User: The target is a bacterial peptidyl-prolyl cis-trans isomerase: MAAAPTTEKLPSGVIVEHVTQGTGAQPAADDVVKVNYRGTLPNGTEFDSSAKHGGPATFPLNRVIPCWTQGVQKMKVGGKAKLTCPAATAYGERGVGPIPPNTDLTFEVELVGIVK

The starting antibody Fv is: VH: EVKLHQSGAELVNPGASVKISCKAPGYFPDLGDIEWVKQRPGHGLEWIGEIIIYNGDTNYNEKFKDKATFTADTSSNTAYMQLSSLTSDDSAVYYCAKLLFFYWGQGTTVTVSS VL: DIELTQSPSSMYASLGERVTITCKASQDVSNKVNWFQQKPGKSPKTLIYHTKVLLDGVPSRFSGSGSGQDYSLIISSLEFEDMGIYYCLQYYDTPPTFGGGTKLELK

The two are predicted to dock like this:
Amino acid sequence: MAAAPTTEKLPSGVIVEHVTQGTGAQPAADDVVKVNYRGTLPNGTEFDSSAKHGGPATFPLNRVIPCWTQGVQKMKVGGKAKLTCPAATAYGERGVGPIPPNTDLTFEVELVGIVK
Amino acid sequence: EVKLHQSGAELVNPGASVKISCKAPGYFPDLGDIEWVKQRPGHGLEWIGEIIIYNGDTNYNEKFKDKATFTADTSSNTAYMQLSSLTSDDSAVYYCAKLLFFYWGQGTTVTVSS
Amino acid sequence: DIELTQSPSSMYASLGERVTITCKASQDVSNKVNWFQQKPGKSPKTLIYHTKVLLDGVPSRFSGSGSGQDYSLIISSLEFEDMGIYYCLQYYDTPPTFGGGTKLELK
Repeated sequence: MAAAPTTEKLPSGVIVEHVTQGTGAQPAADDVVKVNYRGTLPNGTEFDSSAKHGGPATFPLNRVIPCWTQGVQKMKVGGKAKLTCPAATAYGERGVGPIPPNTDLTFEVELVGIVK
Repeated sequence: EVKLHQSGAELVNPGASVKISCKAPGYFPDLGDIEWVKQRPGHGLEWIGEIIIYNGDTNYNEKFKDKATFTADTSSNTAYMQLSSLTSDDSAVYYCAKLLFFYWGQGTTVTVSS
Repeated sequence: DIELTQSPSSMYASLGERVTITCKASQDVSNKVNWFQQKPGKSPKTLIYHTKVLLDGVPSRFSGSGSGQDYSLIISSLEFEDMGIYYCLQYYDTPPTFGGGTKLELK
């Protein structure tokens, strides 16, 4: 069994740092995933988490920011990763609410499952 | 569970306008799309359109383009739908939803009376 | 607009019974069909995404099937809590459209 890379940098600039390698299925862009996550600003301030919503959240991967669409596809079920999202793969020049314009984001993501 | 929070019930006169709000708690890693749906007794569910909160882009069902106007406030992660020139046909429950209808608001009842 | 025709429009069923609700699209919708349950006074709840994918927290007695123009929602053994109105939706083409609903009542 070959180990997956610990850290991957994607062409978009998204960085996937695998904290725990998953052993399950790997999602495709058109899959629905179940995740735990925590999103933080560069200064470490949390702007969102799945815990605020009562536990794991479910997303169609093709309806999320490009950082997640690209980055979560590199994970396998059971894995945990840190995603570094360049602003262009997140909320760009506009920002949104507590996220200033041109702000890179960090997400801690656990891929709990793929909804068949 | 993610819960979208909508503004309260409205009782309005014919010809008036009403503005309904829909607030998402937190800032998901999503694209900011909010769908609007109308439900009248005996008429089922109708898609009114969508707005992308983060940039204000809208896409209206042709049937509703002269009835509904969408706006958004990115600082509060809130979408708004204004219904204009109200008639009895506009009396309905209005829902917001997101992520291809994975999550729904609780609904806002609009009653148009004389 | 793509028209979805649900059958039956209403039905009575007994606890433990197998229930099948159908949704026929006016054209091929390539499995882009969702199913929703709505209980009295509540917002719709998504049960099934993309023809057959059960969302989190949906009991395993629910299942979906179909292809092309013909889709079905199945409840393998009816429970009291399953009473309500069931809707299909197509998201293949804009505007997304809903079926007319199927009211499921206890016999």

How does it sit on the target?

Model: Every structure and effect here is computed by prediction, not measured. Numbering runs sequentially along each chain; binder residues are marked VH or VL, and unmarked ones are the target's.

CDR-H1 puts VH Pro29 in a hydrophobic pocket of Tyr37, Phe59, Ile65, Trp68 and Phe107, while VH Asp33 and VH Glu35 form salt bridges with Arg63. CDR-H2 meets Tyr91, Arg94 and Val96, CDR-H3 covers Phe59 and Pro60, and VL reaches Val32, Lys34, Val115 and Lys116.

User: Does combining VH Asp30Gln, VH Tyr54Trp and VH Leu99Tyr tighten or loosen binding?

Model: It loosens predicted binding. VH Gln30 gains a backbone hydrogen bond to Tyr91, and VH Tyr99 keeps leucine's contacts. In CDR-H2, however, VH Trp54 loses the Val96 packing and the backbone bond to Arg94. No single substitution can be blamed.

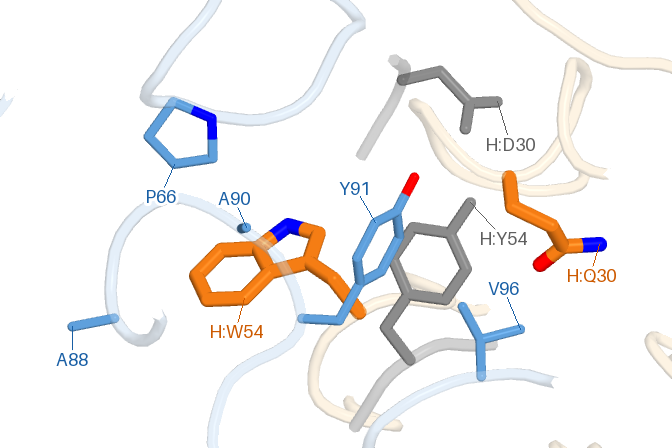
VH Tyr54Trp and VH Asp30Gln near Tyr91 and Val96, with the old binder overlaid on the new pose: old side chains gray, new orange, target blue. Only one of the repeated predictions is pictured each time, with dashes for its possible hydrogen bonds; the discussion ignores those that don't recur across predictions.

User: What is the net effect of VH Pro29Trp with VH Leu31Val?

Model: A predicted net loss. VH Trp29 adds hydrogen bonds to Tyr37 and Tyr91 but stops packing against Ile65 and Phe107, and the shorter VH Val31 also lets go of Ile65. The bulky indole may fit the pocket less well than proline.

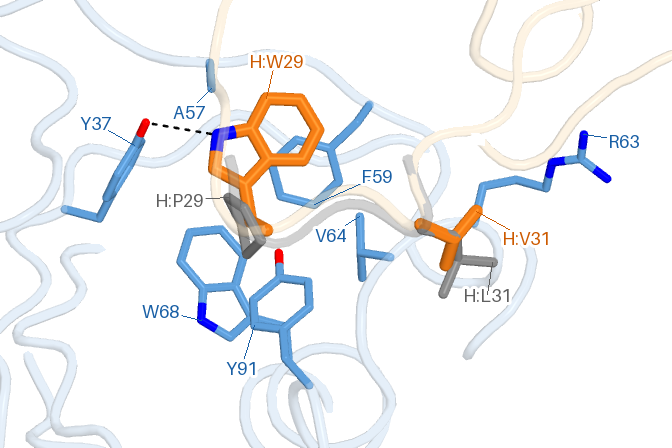
VH Pro29Trp and VH Leu31Val with Tyr37, Phe59, Arg63 and Trp68.

User: Is it true that VH Tyr54Gln leaves binding unaffected?

Model: Yes, essentially, in the prediction. Glutamine still lies against Tyr91 and Val96, though the backbone bond to Arg94 goes, so an aromatic ring seems dispensable here. The parent sequence remains the starting design.

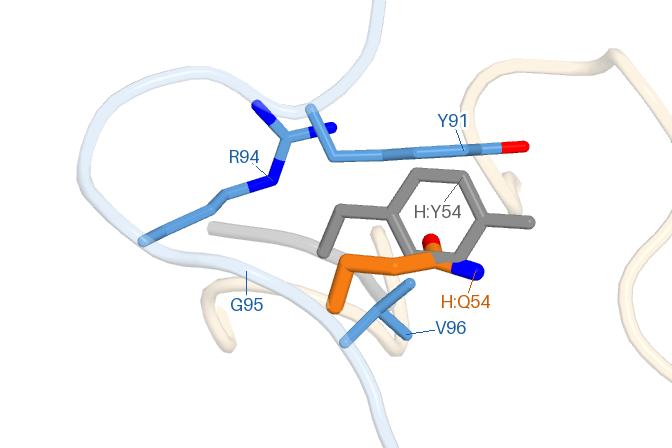
VH Tyr54Gln beside Tyr91, Arg94 and Val96.

User: How does VH Leu99Asn with VL Val53Ile compare with the parent sequence?

Model: Its predicted affinity falls short. In CDR-H3, VH Leu99 rests on Phe59 and Pro60, which the polar asparagine hardly reaches. VL Ile53, in CDR-L2, keeps valine's contacts with Val115 and Lys116, so lost hydrophobic cover is the likelier cause.

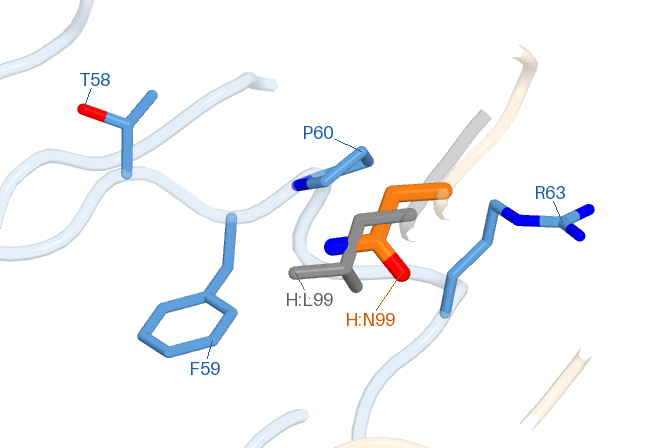
VH Leu99Asn near Phe59 and Pro60.

User: Is VH Asp33Trp a stronger or weaker candidate?

Model: Much weaker, the prediction says. Tryptophan lies against Arg63 but cannot replace aspartate's salt bridge, and VH Pro29 loses its packing with Ile65. Lost charge pairing and added bulk may both contribute.

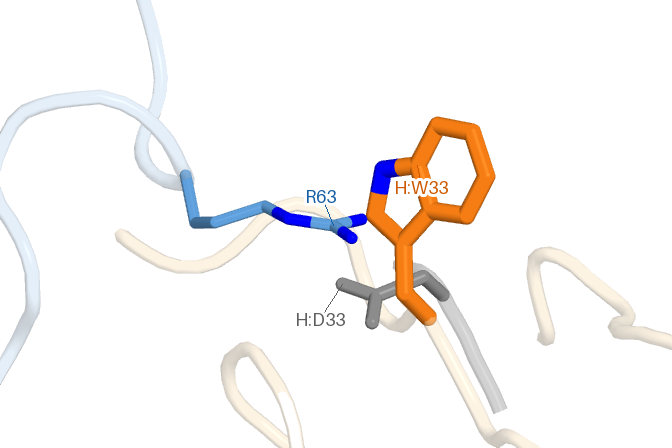
VH Asp33Trp facing Arg63.

User: After VH Gly26Leu, VH Leu99Met and VH Phe102Val, does binding go down?

Model: No, predicted binding stays level. VH Leu26, like glycine, only grazes the target. VH Met99 adds Arg63 to leucine's contacts, while the small VH Val102 leaves Val32 and scarcely meets Pro60. These CDR-H3 changes may offset each other, and none of the substitutions is kept.

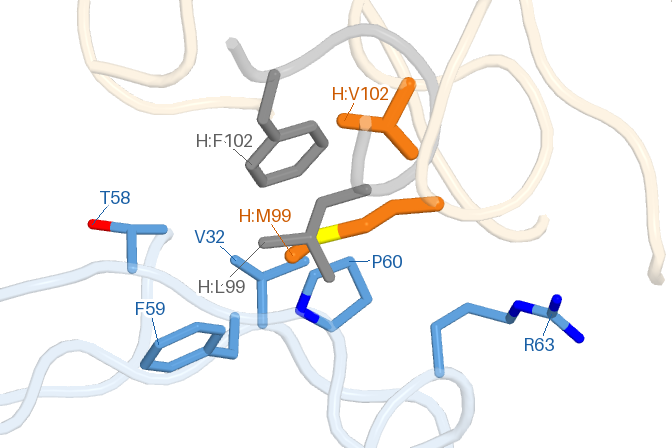
VH Leu99Met and VH Phe102Val with Val32, Phe59, Pro60 and Arg63.

User: Do VH Pro29Phe and VL Tyr49Ile make binding tighter or looser?

Model: Looser, as modelled. Like tryptophan, VH Phe29 reaches Ala57 and Val64 but gives up packing with Ile65 and Phe107. In the framework, VL Ile49 loses most of tyrosine's contact with Val32. Either change could be responsible.

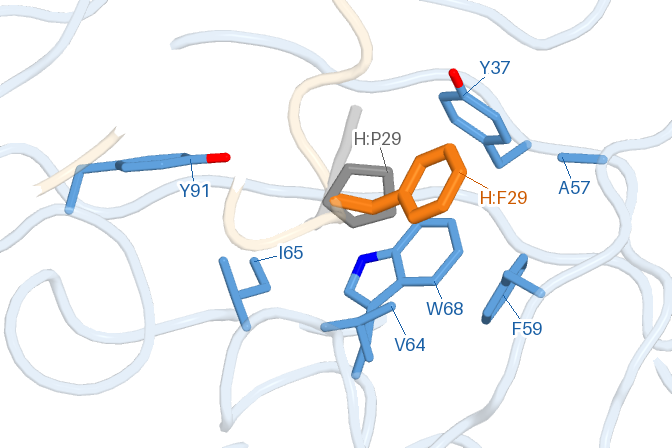
VH Pro29Phe among Tyr37, Phe59, Ile65 and Trp68.

User: What do VH Leu31Phe, VH Asp33Tyr and VH Leu100Ser do on balance?

Model: They have no net predicted effect. VH Tyr33 trades the Arg63 salt bridge for packing, while VH Ser100 trades packing for a hydrogen bond to that arginine. VH Phe31 bonds to the Arg63 backbone and extends to Pro66. The new bonds may compensate, so the salt bridge is apparently not indispensable. The parent sequence stands.

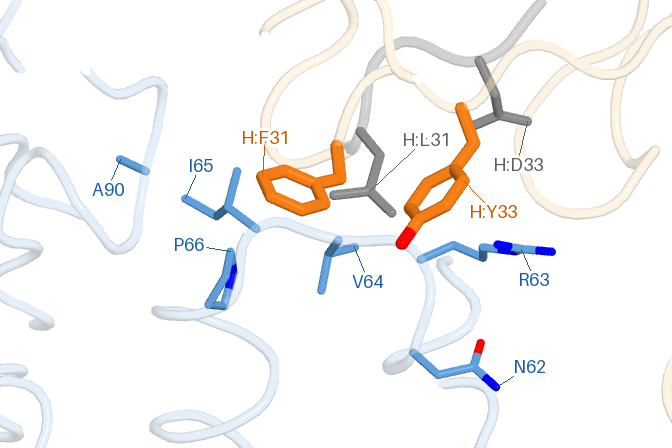
VH Leu31Phe and VH Asp33Tyr along Arg63, Val64, Ile65 and Pro66.

User: Would VH Phe102Met leave binding unchanged?

Model: No, predicted binding rises, and this becomes the parent sequence. Methionine keeps phenylalanine's contact with Pro60 but drops Val32, while VL Tyr49 gains Pro60 and VH Tyr27 gains Ala57. A flexible hydrophobic chain may let its neighbours settle closer.

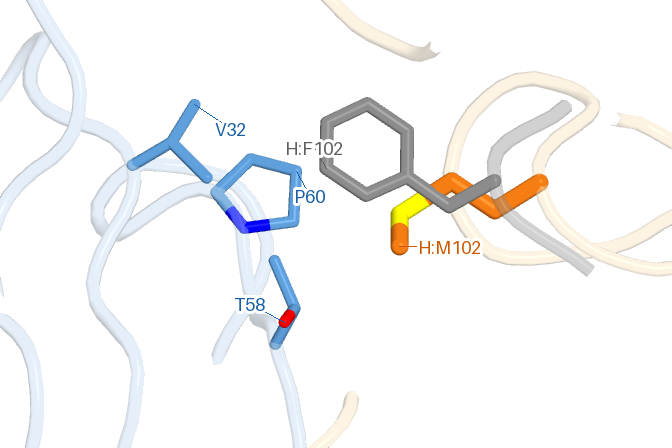
VH Phe102Met near Val32, Thr58 and Pro60.

User: How does VH Tyr54Met with VL Lys52Tyr measure up against that new parent sequence?

Model: It falls short in predicted affinity. VH Met54 keeps the Tyr91 contact and adds a backbone bond to Arg94, while VL position 52 only brushes Lys116 before and after. The contacts do not explain the loss.

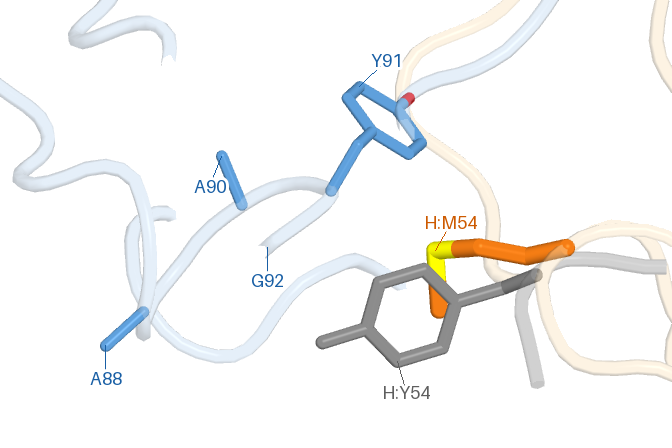
VH Tyr54Met beside Ala90 and Tyr91.

User: Does VH Leu99Phe with VL Val53Ile make a stronger or weaker candidate?

Model: Stronger, by prediction, and both carry forward. Where leucine touches only Phe59 in this parent sequence, VH Phe99 spans Phe59, Pro60 and Arg63, a surface suited to a flat, nonpolar ring. VL Ile53 adds Val32 and Lys116 to its Val115 contact, and VL Leu54 gains a backbone bond with Lys116. VL Val53Ile also features in an earlier losing pair, which points toward phenylalanine without isolating it.

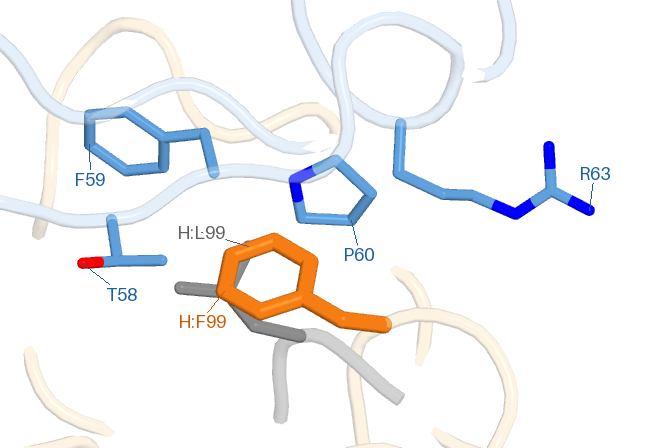
VH Leu99Phe against Phe59, Pro60 and Arg63.

User: Does binding drop with VH Phe28Tyr, VH Tyr54Arg and VH Leu100Ala?

Model: No, it is predicted to rise, and all three join the parent sequence. In CDR-H1, VH Tyr28 keeps phenylalanine's packing with Phe47, Asp48, Tyr91, Val96, Pro98 and Ile99, and adds a backbone hydrogen bond to Tyr91. VH Arg54 preserves the Tyr91 and Val96 contacts, presumably through its long aliphatic stem, and VH Ala100 largely withdraws from Arg63. The credit cannot be divided.

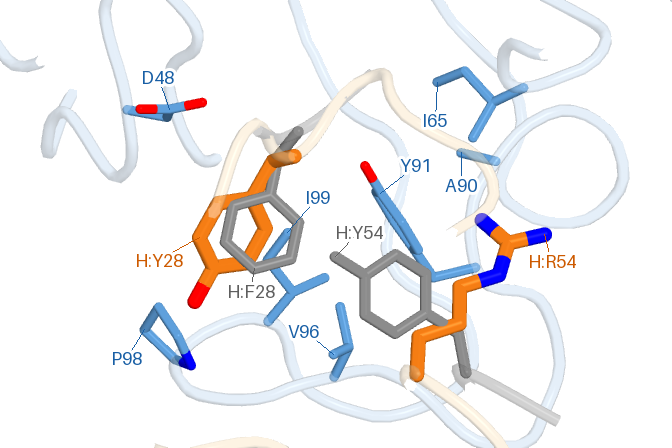
VH Phe28Tyr and VH Tyr54Arg around Asp48, Tyr91, Val96 and Pro98.

User: Does VH Leu31Glu bind more tightly or more loosely?

Model: More loosely, in the model. Glutamate keeps the backbone bond to Arg63 but forms no salt bridge with it, and loses leucine's packing against Ile65. A charge probably suits this nonpolar spot poorly.

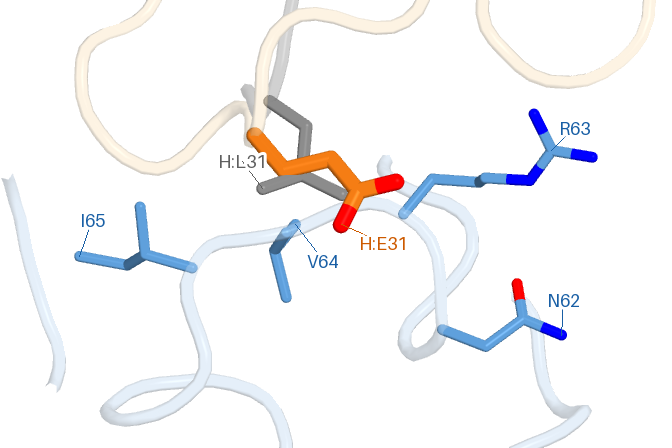
VH Leu31Glu along Arg63, Val64 and Ile65.

User: What is the net result of VH Pro29Asn with VL Leu54Val?

Model: A large predicted loss. VH Asn29 keeps the backbone bond with Ile65 and touches Phe107, but leaves Tyr37 and puts a polar amide in a hydrophobic pocket. VL Val54 loses the backbone bond with Lys116. Both changes could hurt.

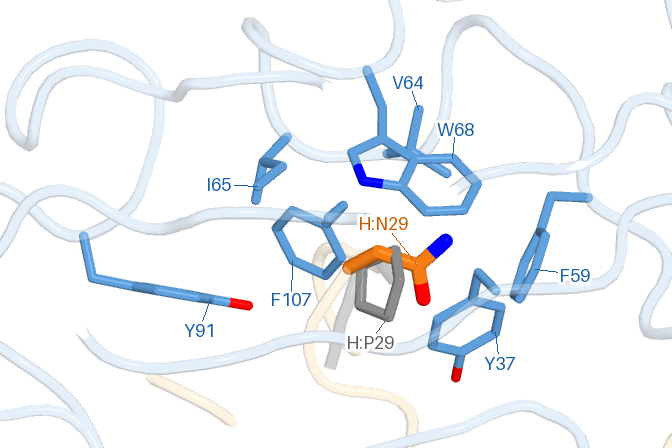
VH Pro29Asn among Tyr37, Phe59, Trp68 and Phe107.

User: Is binding indifferent to VL Tyr49Asn?

Model: No, predicted binding drops sharply. Tyrosine covers Val32 and Pro60, whereas asparagine just skims Val32, and the salt bridge from VL Asp56 to Lys34 disappears. The ring seems to brace this edge of the interface.

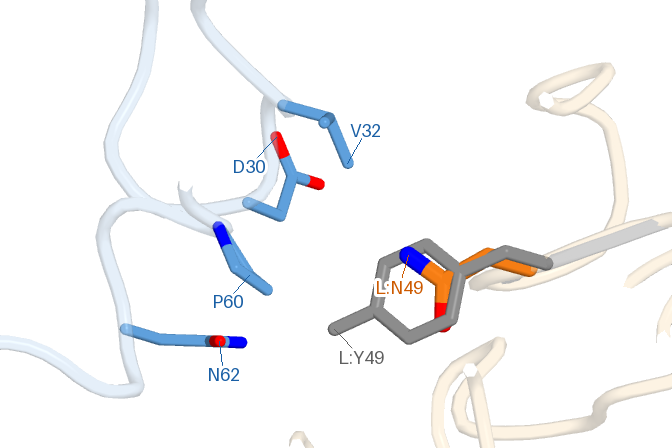
VL Tyr49Asn near Val32 and Pro60.

User: How does the variant with VH Leu31Glu, VH Phe99Leu and VL Pro96Leu compare?

Model: It falls far short in predicted affinity. VH Glu31 again loses Ile65, and VH Leu99 holds none of the ring's contacts with Phe59, Pro60 and Arg63. VL position 96, in CDR-L3, has no stable target contact either way. The drop exceeds that of VH Leu31Glu alone, plausibly because the ring is gone.

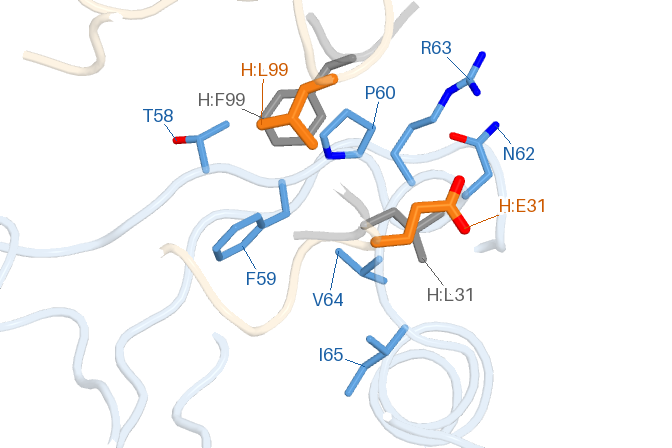
VH Leu31Glu and VH Phe99Leu with Phe59, Pro60, Arg63 and Ile65.

User: Which design comes out best?

Model: The one carrying VH Phe28Tyr, VH Tyr54Arg, VH Leu99Phe, VH Leu100Ala, VH Phe102Met and VL Val53Ile. It is predicted to bind far better than the start, with a confidently modelled interface.

Its sequence is: VH: EVKLHQSGAELVNPGASVKISCKAPGYYPDLGDIEWVKQRPGHGLEWIGEIIIRNGDTNYNEKFKDKATFTADTSSNTAYMQLSSLTSDDSAVYYCAKFAFMYWGQGTTVTVSS VL: DIELTQSPSSMYASLGERVTITCKASQDVSNKVNWFQQKPGKSPKTLIYHTKILLDGVPSRFSGSGSGQDYSLIISSLEFEDMGIYYCLQYYDTPPTFGGGTKLELK

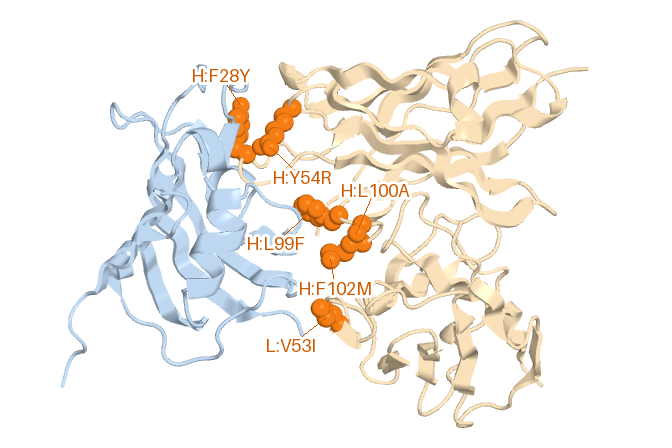
The final complex, target pale blue and binder pale orange, with side chains that differ from the start as orange spheres.

User: What does this target want from a binder?

Model: The predictions favor a CDR-H1 with an aromatic VH Tyr28 against Phe47 and Tyr91, a compact VH Pro29 in the hydrophobic pocket, and a nonpolar VH Leu31 reaching Ile65. Every round replacing that proline fares worse, though always alongside another substitution. Acidic VH Asp33 and VH Glu35 complement Arg63.

Across Val32, Phe59 and Pro60, they favor hydrophobic cover from the rings of VH Phe99 and VL Tyr49 and the flexible VH Met102. At the edge, VL Ile53 packs against Val115, VL Leu54 bonds to the Lys116 backbone, and VL Asp56 pairs with Lys34. VH position 54 needs no ring, and VH position 100 can be small, at least in the combinations tried.

The clearest things to avoid are tryptophan at VH 33, glutamate at VH 31 and asparagine at VL 49. Less certainly, the predictions also disfavor bulky or polar residues at VH 29 and a small polar one at VH 99.